The target was a transcription regulator from Lactobacillales, possibly a single domain of it: MNQQKRLLKIMEELKKKKSLSLRDIIELTNSSRDTARRDTIKLSDNNLVVRNYGGISLVNSFNKIDGYLDRTNNMTQIKKN

Starting antibody Fv: VH: QVQLVQSGAEVKKPGSSVKVSCKASGGTLAILIISWVRQAPGQGLEWMGWILSVLGSPNYAQKFQGRVIITADESSNTAYMELNSLKSEDTAVYYCAKAQNLSDDEYPKEKVVALLIWGQGTMVTVSS VL: DIVLTQTPLSLPVSLGDQASISCRSSQSLVNSNGNNALHWYLQKPGQSPKLLIYKASNRLSGVPDRFSGSGSGTDFTLKISRVEAEDLGVYFCSQSLQGPIFTFGAGTKLELK

Here is the predicted structure of the unmutated complex.
């Protein structure tokens, strides 16, 4: 699976879960830890994800994106990653 | 490297609509933040809205709410901006641009984004 | 909305001059991380805008060090230590305090006397 396909798959899962650990990304993309880490950096550079020590999450700070995410996520329970 | 190439110039009559395309290469458009910005002749820059299509619906600047439709087509890797009910004051160059996170913090809670990659612009002229 | 006021709107210079452009924001642009969400673009005649300075003072790779940005909160300055012909055009400040939601200053035209 090339990088662009991995990045899209990660974003589709992140839309559902709001946060993903590095382990979740490794399992999702069937990749090495180094590959998953590079993928998280790429998403952080080009997208609305933020990196944290254990993975990535969607940004909560943008007013319009927060409103948009709230509309899509109002029907979604907050779960552990 | 991501590149953005826009459709050609258009001449439109008042009351009609225009749809400008923005094709991405060097990246998957669905996971990029694409903004639309316009510039009337001799004037400044005016932000119109943005889309991150993997996450769903676009977001619009309040001024353009109700007249602008921003969409993306994953299969063609192309974003679109449609502006309806054109008036002469809509004569402008329309740009698409890719936002880039420019926070240098290793683990920021908030991003700092700016418009790093710009399309070449599409002149839309509205005249009777 | 956040209003950015640029001064001057027109800045005539001779090549080799120092140039200084001000951008004032209607509210603080410091985000929760302590970053100033204020950026500078140059638009040369017939071209798309290009990012020069991000987060008030950081030069984008490839931008000459004669460009420097300073300021914090509501008051920001772009300086060009020795103006060259390639620096001519319109300079815009822009804010992104609320992520991909932008506003722009009206622009400052740097032009030859």

All structures and binding outcomes described here were predicted computationally, and none was measured in an experiment.

The first design carried heavy T28->D/I33->L (numbered sequentially along each chain), and its predicted binding was reduced relative to the start. Heavy T28 had hydrogen-bonded to target Q4 through both backbone and side chain, while heavy I33 had rested against target N47 and L48. The variant could not be placed reliably, so its contacts offered no explanation. The starting Fv remained the current lead.

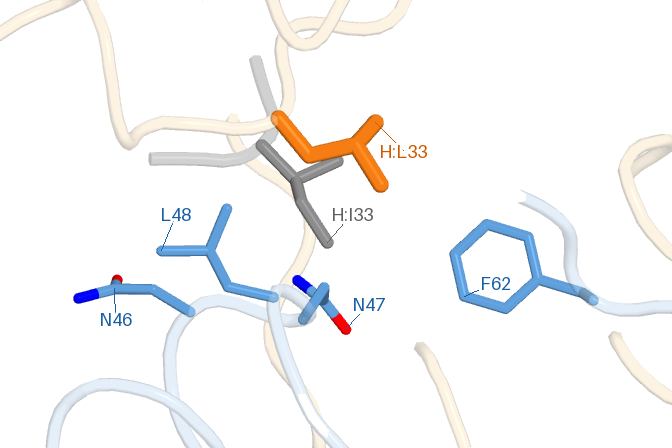
Heavy I33->L near target N47 and L48, with the old side chain in gray, the new one in orange and target residues in blue. These views use one predicted model apiece and draw its polar contacts as dashes; the text counts only contacts that most of the models share.

Heavy I33->L/W50->F left predicted binding essentially unchanged and was not kept. In a shifted pose, heavy L33 only grazed target N46, and heavy F50 lay against target F62 and I65, where tryptophan had met L48 and I65. Tolerance of leucine here hinted that aspartate had caused the previous loss.

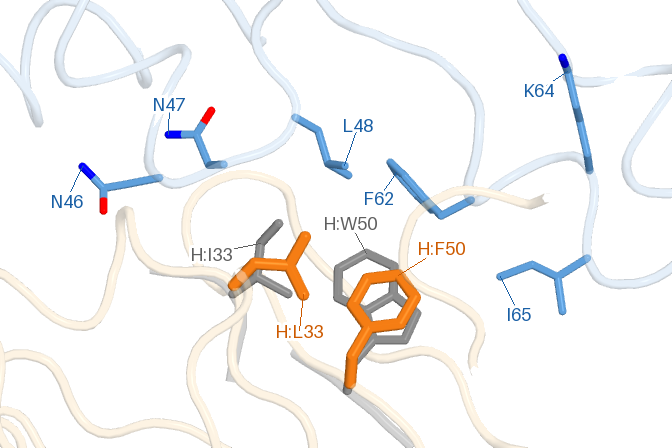
Heavy I33->L/W50->F with target N46, L48, F62 and I65.

With heavy I31->Y/Y107->W, computed binding went down sharply. Heavy I31 had occupied a hydrophobic patch formed by target L7, L8 and M11, and heavy Y107 had lain along target R51, N52 and Y53. No dependable pose emerged. Either larger side chain may have been hard to accommodate.

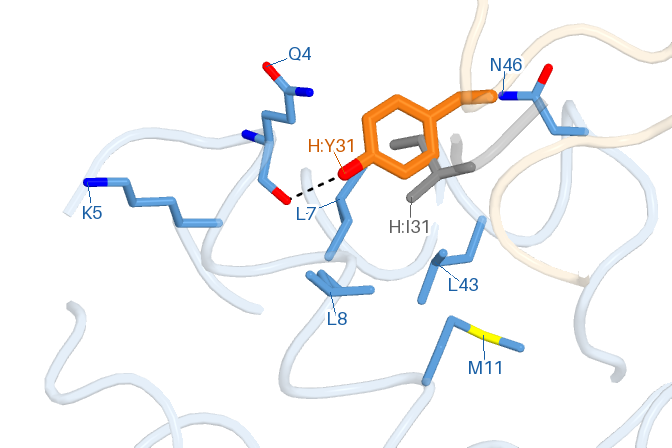
Heavy I31->Y beside target L7, L8 and M11.

Heavy K111->L gave higher predicted affinity and became the current lead. Leucine gave up the lysine's hydrogen bonds to the backbone of target S44 and V49 but preserved its packing against target L48, V50 and V59. Removing a positive charge from these nonpolar surroundings plausibly outweighed the lost bonds.

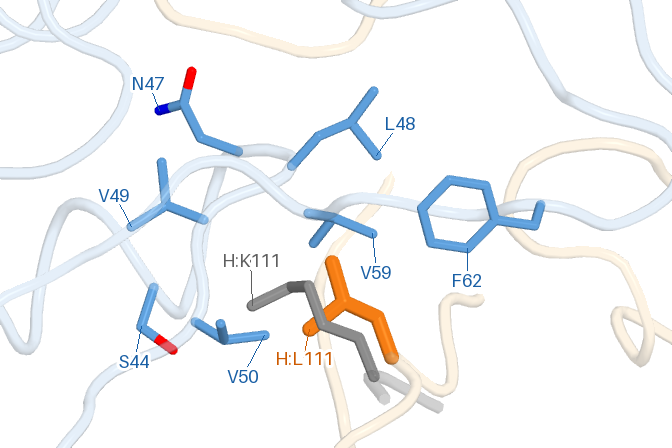
Heavy K111->L among target S44, L48, V49, V50 and V59.

The design combining heavy L32->Y/light P100->Y was inferior to the current lead by the score. Heavy Y32 engaged target N46 more fully than leucine had. Light Y100 exchanged the proline's contact with target L48 for N47, V59 and F62, and hydrogen-bonded to the N47 backbone. However, the Fv moved, separating heavy I31 from target L7 and L8 and breaking the backbone bond from heavy T28 to target Q4. These losses may have cost more than the tyrosines added.

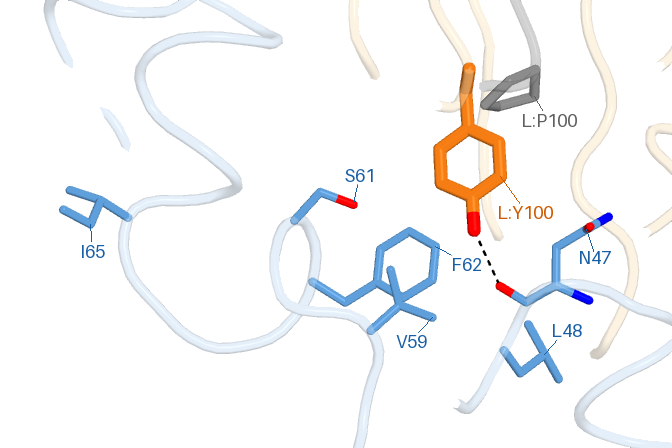
Light P100->Y near target N47, L48, V59 and F62.

On introducing heavy N59->D/L111->N, the modelled interface improved greatly, and both mutations were carried forward. Heavy N111 replaced the leucine's hydrophobic packing with hydrogen bonds to target N47 and the V49 backbone. Heavy D59 leaned on target Y68, where asparagine had lacked a stable partner. The pose also shifted, bringing heavy I31 onto target L48 and heavy I33 onto target F62. A neutral amide at heavy 111 could satisfy polar groups without burying a charge, although the two mutations were not separated.

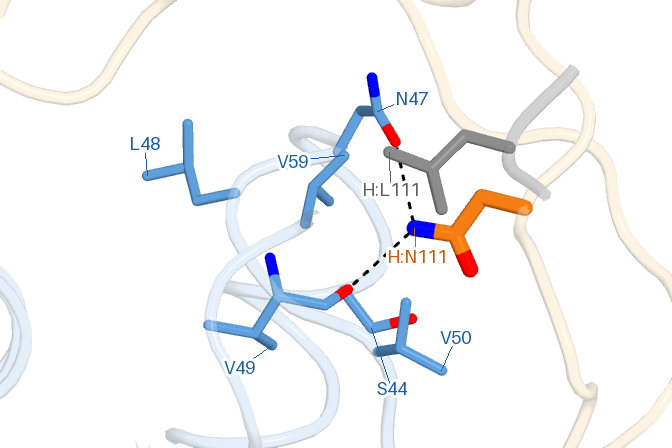
Heavy L111->N facing target N47, L48 and V49.

Computed binding went up with heavy P58->T/A99->V, which became the current lead. Neither residue at heavy 58 contacted the target consistently. Heavy V99 skimmed target D45, N46 and N47, whereas alanine had skimmed only N46, and heavy I31 left target M11 as the pose adjusted. These contacts did not account for the gain, which may have reflected altered loop conformation.

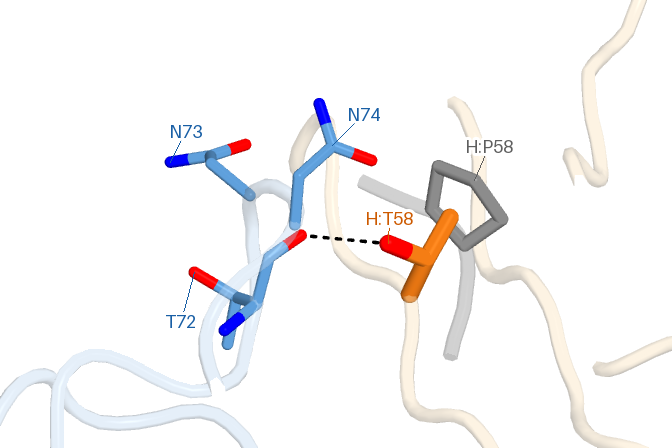
Heavy P58->T with target T72, N73 and N74.

Heavy V113->G made little difference to predicted affinity, and valine was retained. Glycine kept only a trace of the valine's contact with target N47, but heavy V99 settled against that residue in the shifted complex, possibly compensating.

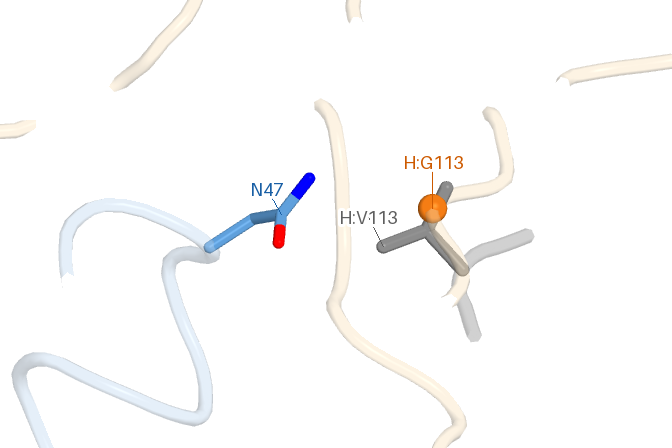
Heavy V113->G next to target N47.

After heavy N111->P, the modelled interface deteriorated. The hydrogen bonds to target N47 and the V49 backbone disappeared, leaving a marginal contact with N47. Proline cannot donate a hydrogen bond and also restricts the backbone, so both lost bonding and a changed loop shape may have contributed.

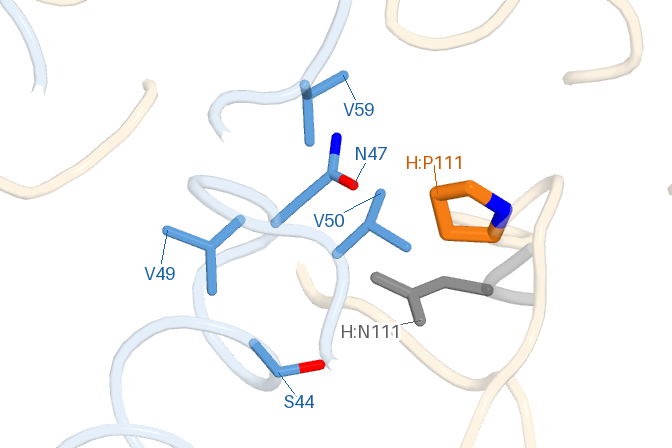
Heavy N111->P near target N47 and V49.

Heavy L52->Y lowered predicted affinity. Tyrosine sat against target L48 and F62, as leucine had, but the Fv was repositioned. Heavy L55 lost target M11, and heavy E106 lost a salt bridge to target R37. The larger ring appeared to disturb other contacts without adding any of its own.

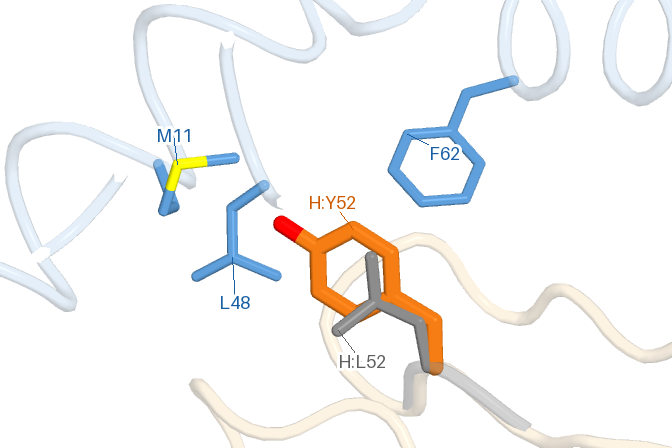
Heavy L52->Y with target M11, L48 and F62.

The heavy Y107->K/N111->W design was far inferior by the score. It removed both the aromatic ring lying along target R51 to Y53 and the amide bonded to target N47 and V49, and its binding mode was too uncertain to interpret. Lysine near target R51 could have been repelled, or tryptophan could have been too bulky.

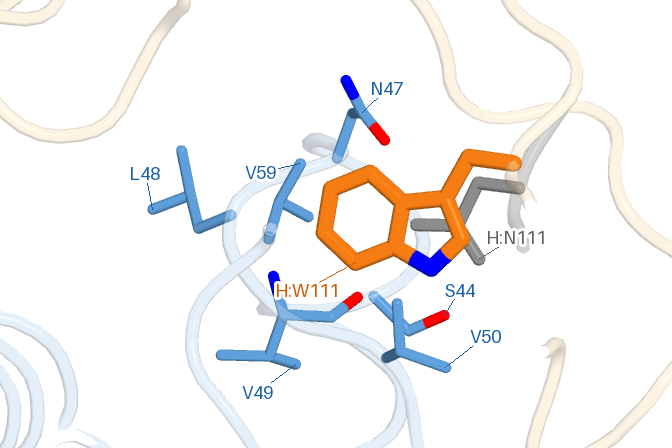
Heavy N111->W overlaid on the earlier design's pose, beside target N47, V49 and V59.

For heavy G27->A/T28->L, computed binding stayed about level, and neither mutation was adopted. Heavy 27 remained at the fringe of target Q4. Heavy L28 lost the threonine's side-chain hydrogen bond but kept the backbone one and packed against target Q4 and L8, suggesting a roughly even trade.

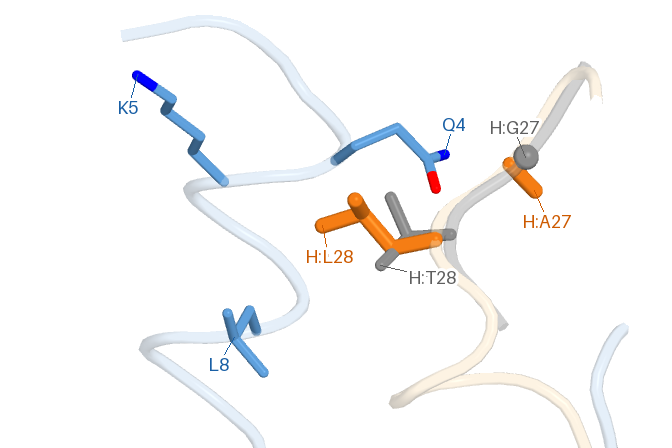
Heavy G27->A/T28->L along target Q4, K5 and L8.

Heavy A30->S/D59->N was comparable to the current lead by the score and did not replace it. Serine, like alanine, only brushed target L8. Heavy D59 had no persistent contact by this stage, and the restored asparagine scarcely reached target R71. The salt bridge from heavy E106 to target R37 was lost without evident cost. This near-neutral reversion hinted that heavy N111 had mattered more than heavy D59 in their joint gain.

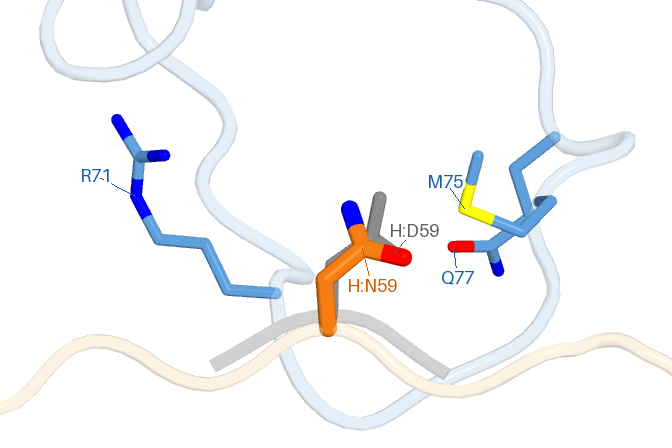
Heavy D59->N near target R71, M75 and Q77.

With heavy T28->Y, predicted affinity held about steady, so threonine stayed. Packing against target Q4 replaced the hydrogen bonds to it, while target L8 lost heavy I31 and gained heavy V54. Hydrogen bonding to Q4 therefore seemed dispensable when a side chain covered it instead.

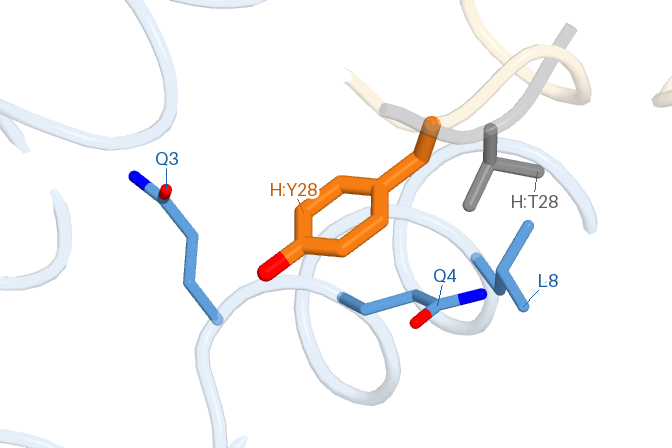
Heavy T28->Y beside target Q3, Q4 and L8.

Heavy N111->R/light G99->R greatly reduced predicted binding. Heavy R111 still bonded to target N47 and reached V59 and the S61 backbone, but lost the bond to V49. Light 99 had no lasting target contact before or after. As the pose changed, heavy I31 came off target L48 and heavy L55 off target F62. The result was consistent with a long cationic side chain being unsuited to heavy 111, though the light-chain arginine could also have contributed.

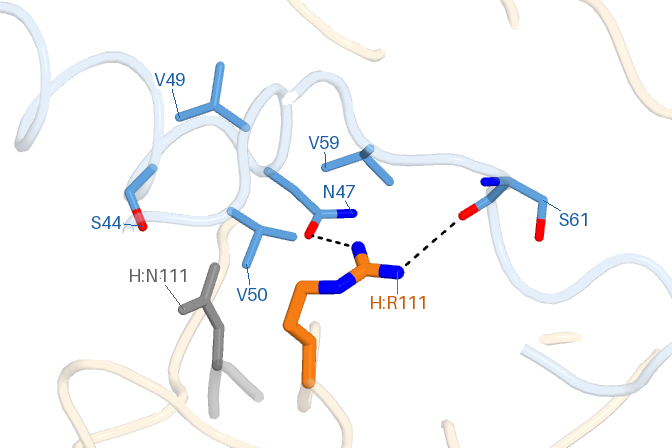
Heavy N111->R among target N47, V49, V59 and S61.

Heavy T58->Y/D59->T produced no appreciable change in computed binding and was set aside. Heavy Y58 spread across target Y68, L69, M75 and T76, a surface threonine had not engaged, while heavy 59 remained without a regular partner. The added contacts brought no evident benefit, for reasons the structure did not reveal.

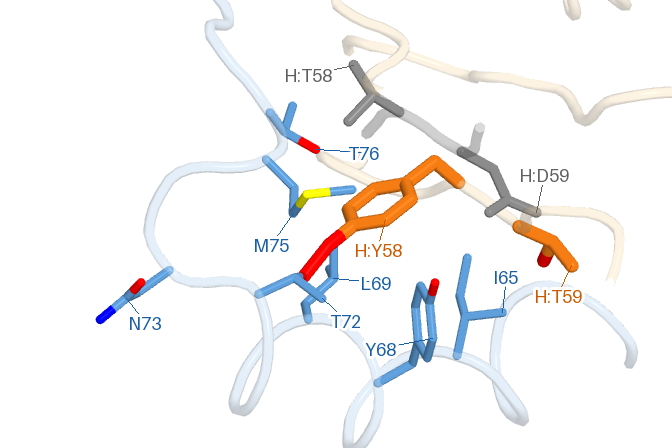
Heavy T58->Y/D59->T with target Y68, L69, M75 and T76.

The best design overall carried heavy P58->T/N59->D/A99->V/K111->N. Its interface was modelled with confidence, and its predicted affinity was far higher than that of the start.

Final Fv: VH: QVQLVQSGAEVKKPGSSVKVSCKASGGTLAILIISWVRQAPGQGLEWMGWILSVLGSTDYAQKFQGRVIITADESSNTAYMELNSLKSEDTAVYYCAKVQNLSDDEYPKENVVALLIWGQGTMVTVSS VL: DIVLTQTPLSLPVSLGDQASISCRSSQSLVNSNGNNALHWYLQKPGQSPKLLIYKASNRLSGVPDRFSGSGSGTDFTLKISRVEAEDLGVYFCSQSLQGPIFTFGAGTKLELK

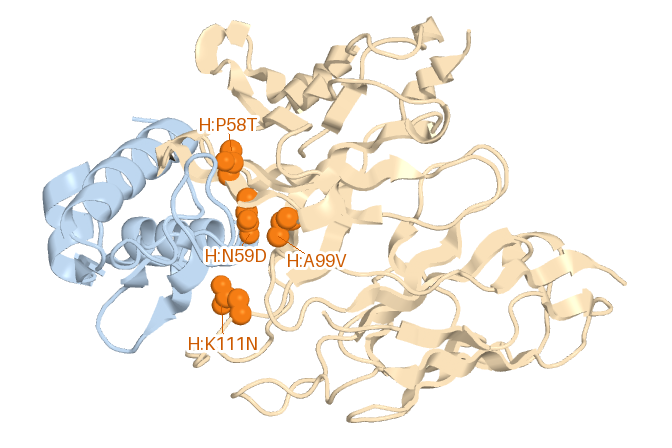
The final complex, with the target in pale blue, the binder in pale orange and side chains that differ from the start as orange spheres.

Taken together, the predictions favored a heavy-chain interface combining hydrophobic packing with hydrogen bonds to the target backbone. Aliphatic heavy I31, I33, L52, V54 and L55, together with aromatic W50, covered target L7, L8, M11, L48, L58 and F62. Polar heavy K98, Q100 and N101 bonded to target S44 through N46, and the ring of heavy Y107 lay along target R51 to Y53, although none of these was tested alone. The clearest preference was at heavy 111, where leucine surpassed lysine and the best designs had a compact, neutral asparagine bonded to target N47 and V49.

The predictions disfavored proline at heavy 111 and tyrosine at heavy 52. The largest losses came from paired mutations that enlarged heavy I31, replaced heavy Y107, or put arginine or tryptophan at heavy 111. Heavy 28 accepted leucine or tyrosine, with aspartate suspect, and heavy 59 and 113 tolerated the changes tried. Preserving the central hydrophobic and polar contacts generally appeared more useful than adding aromatic bulk around them.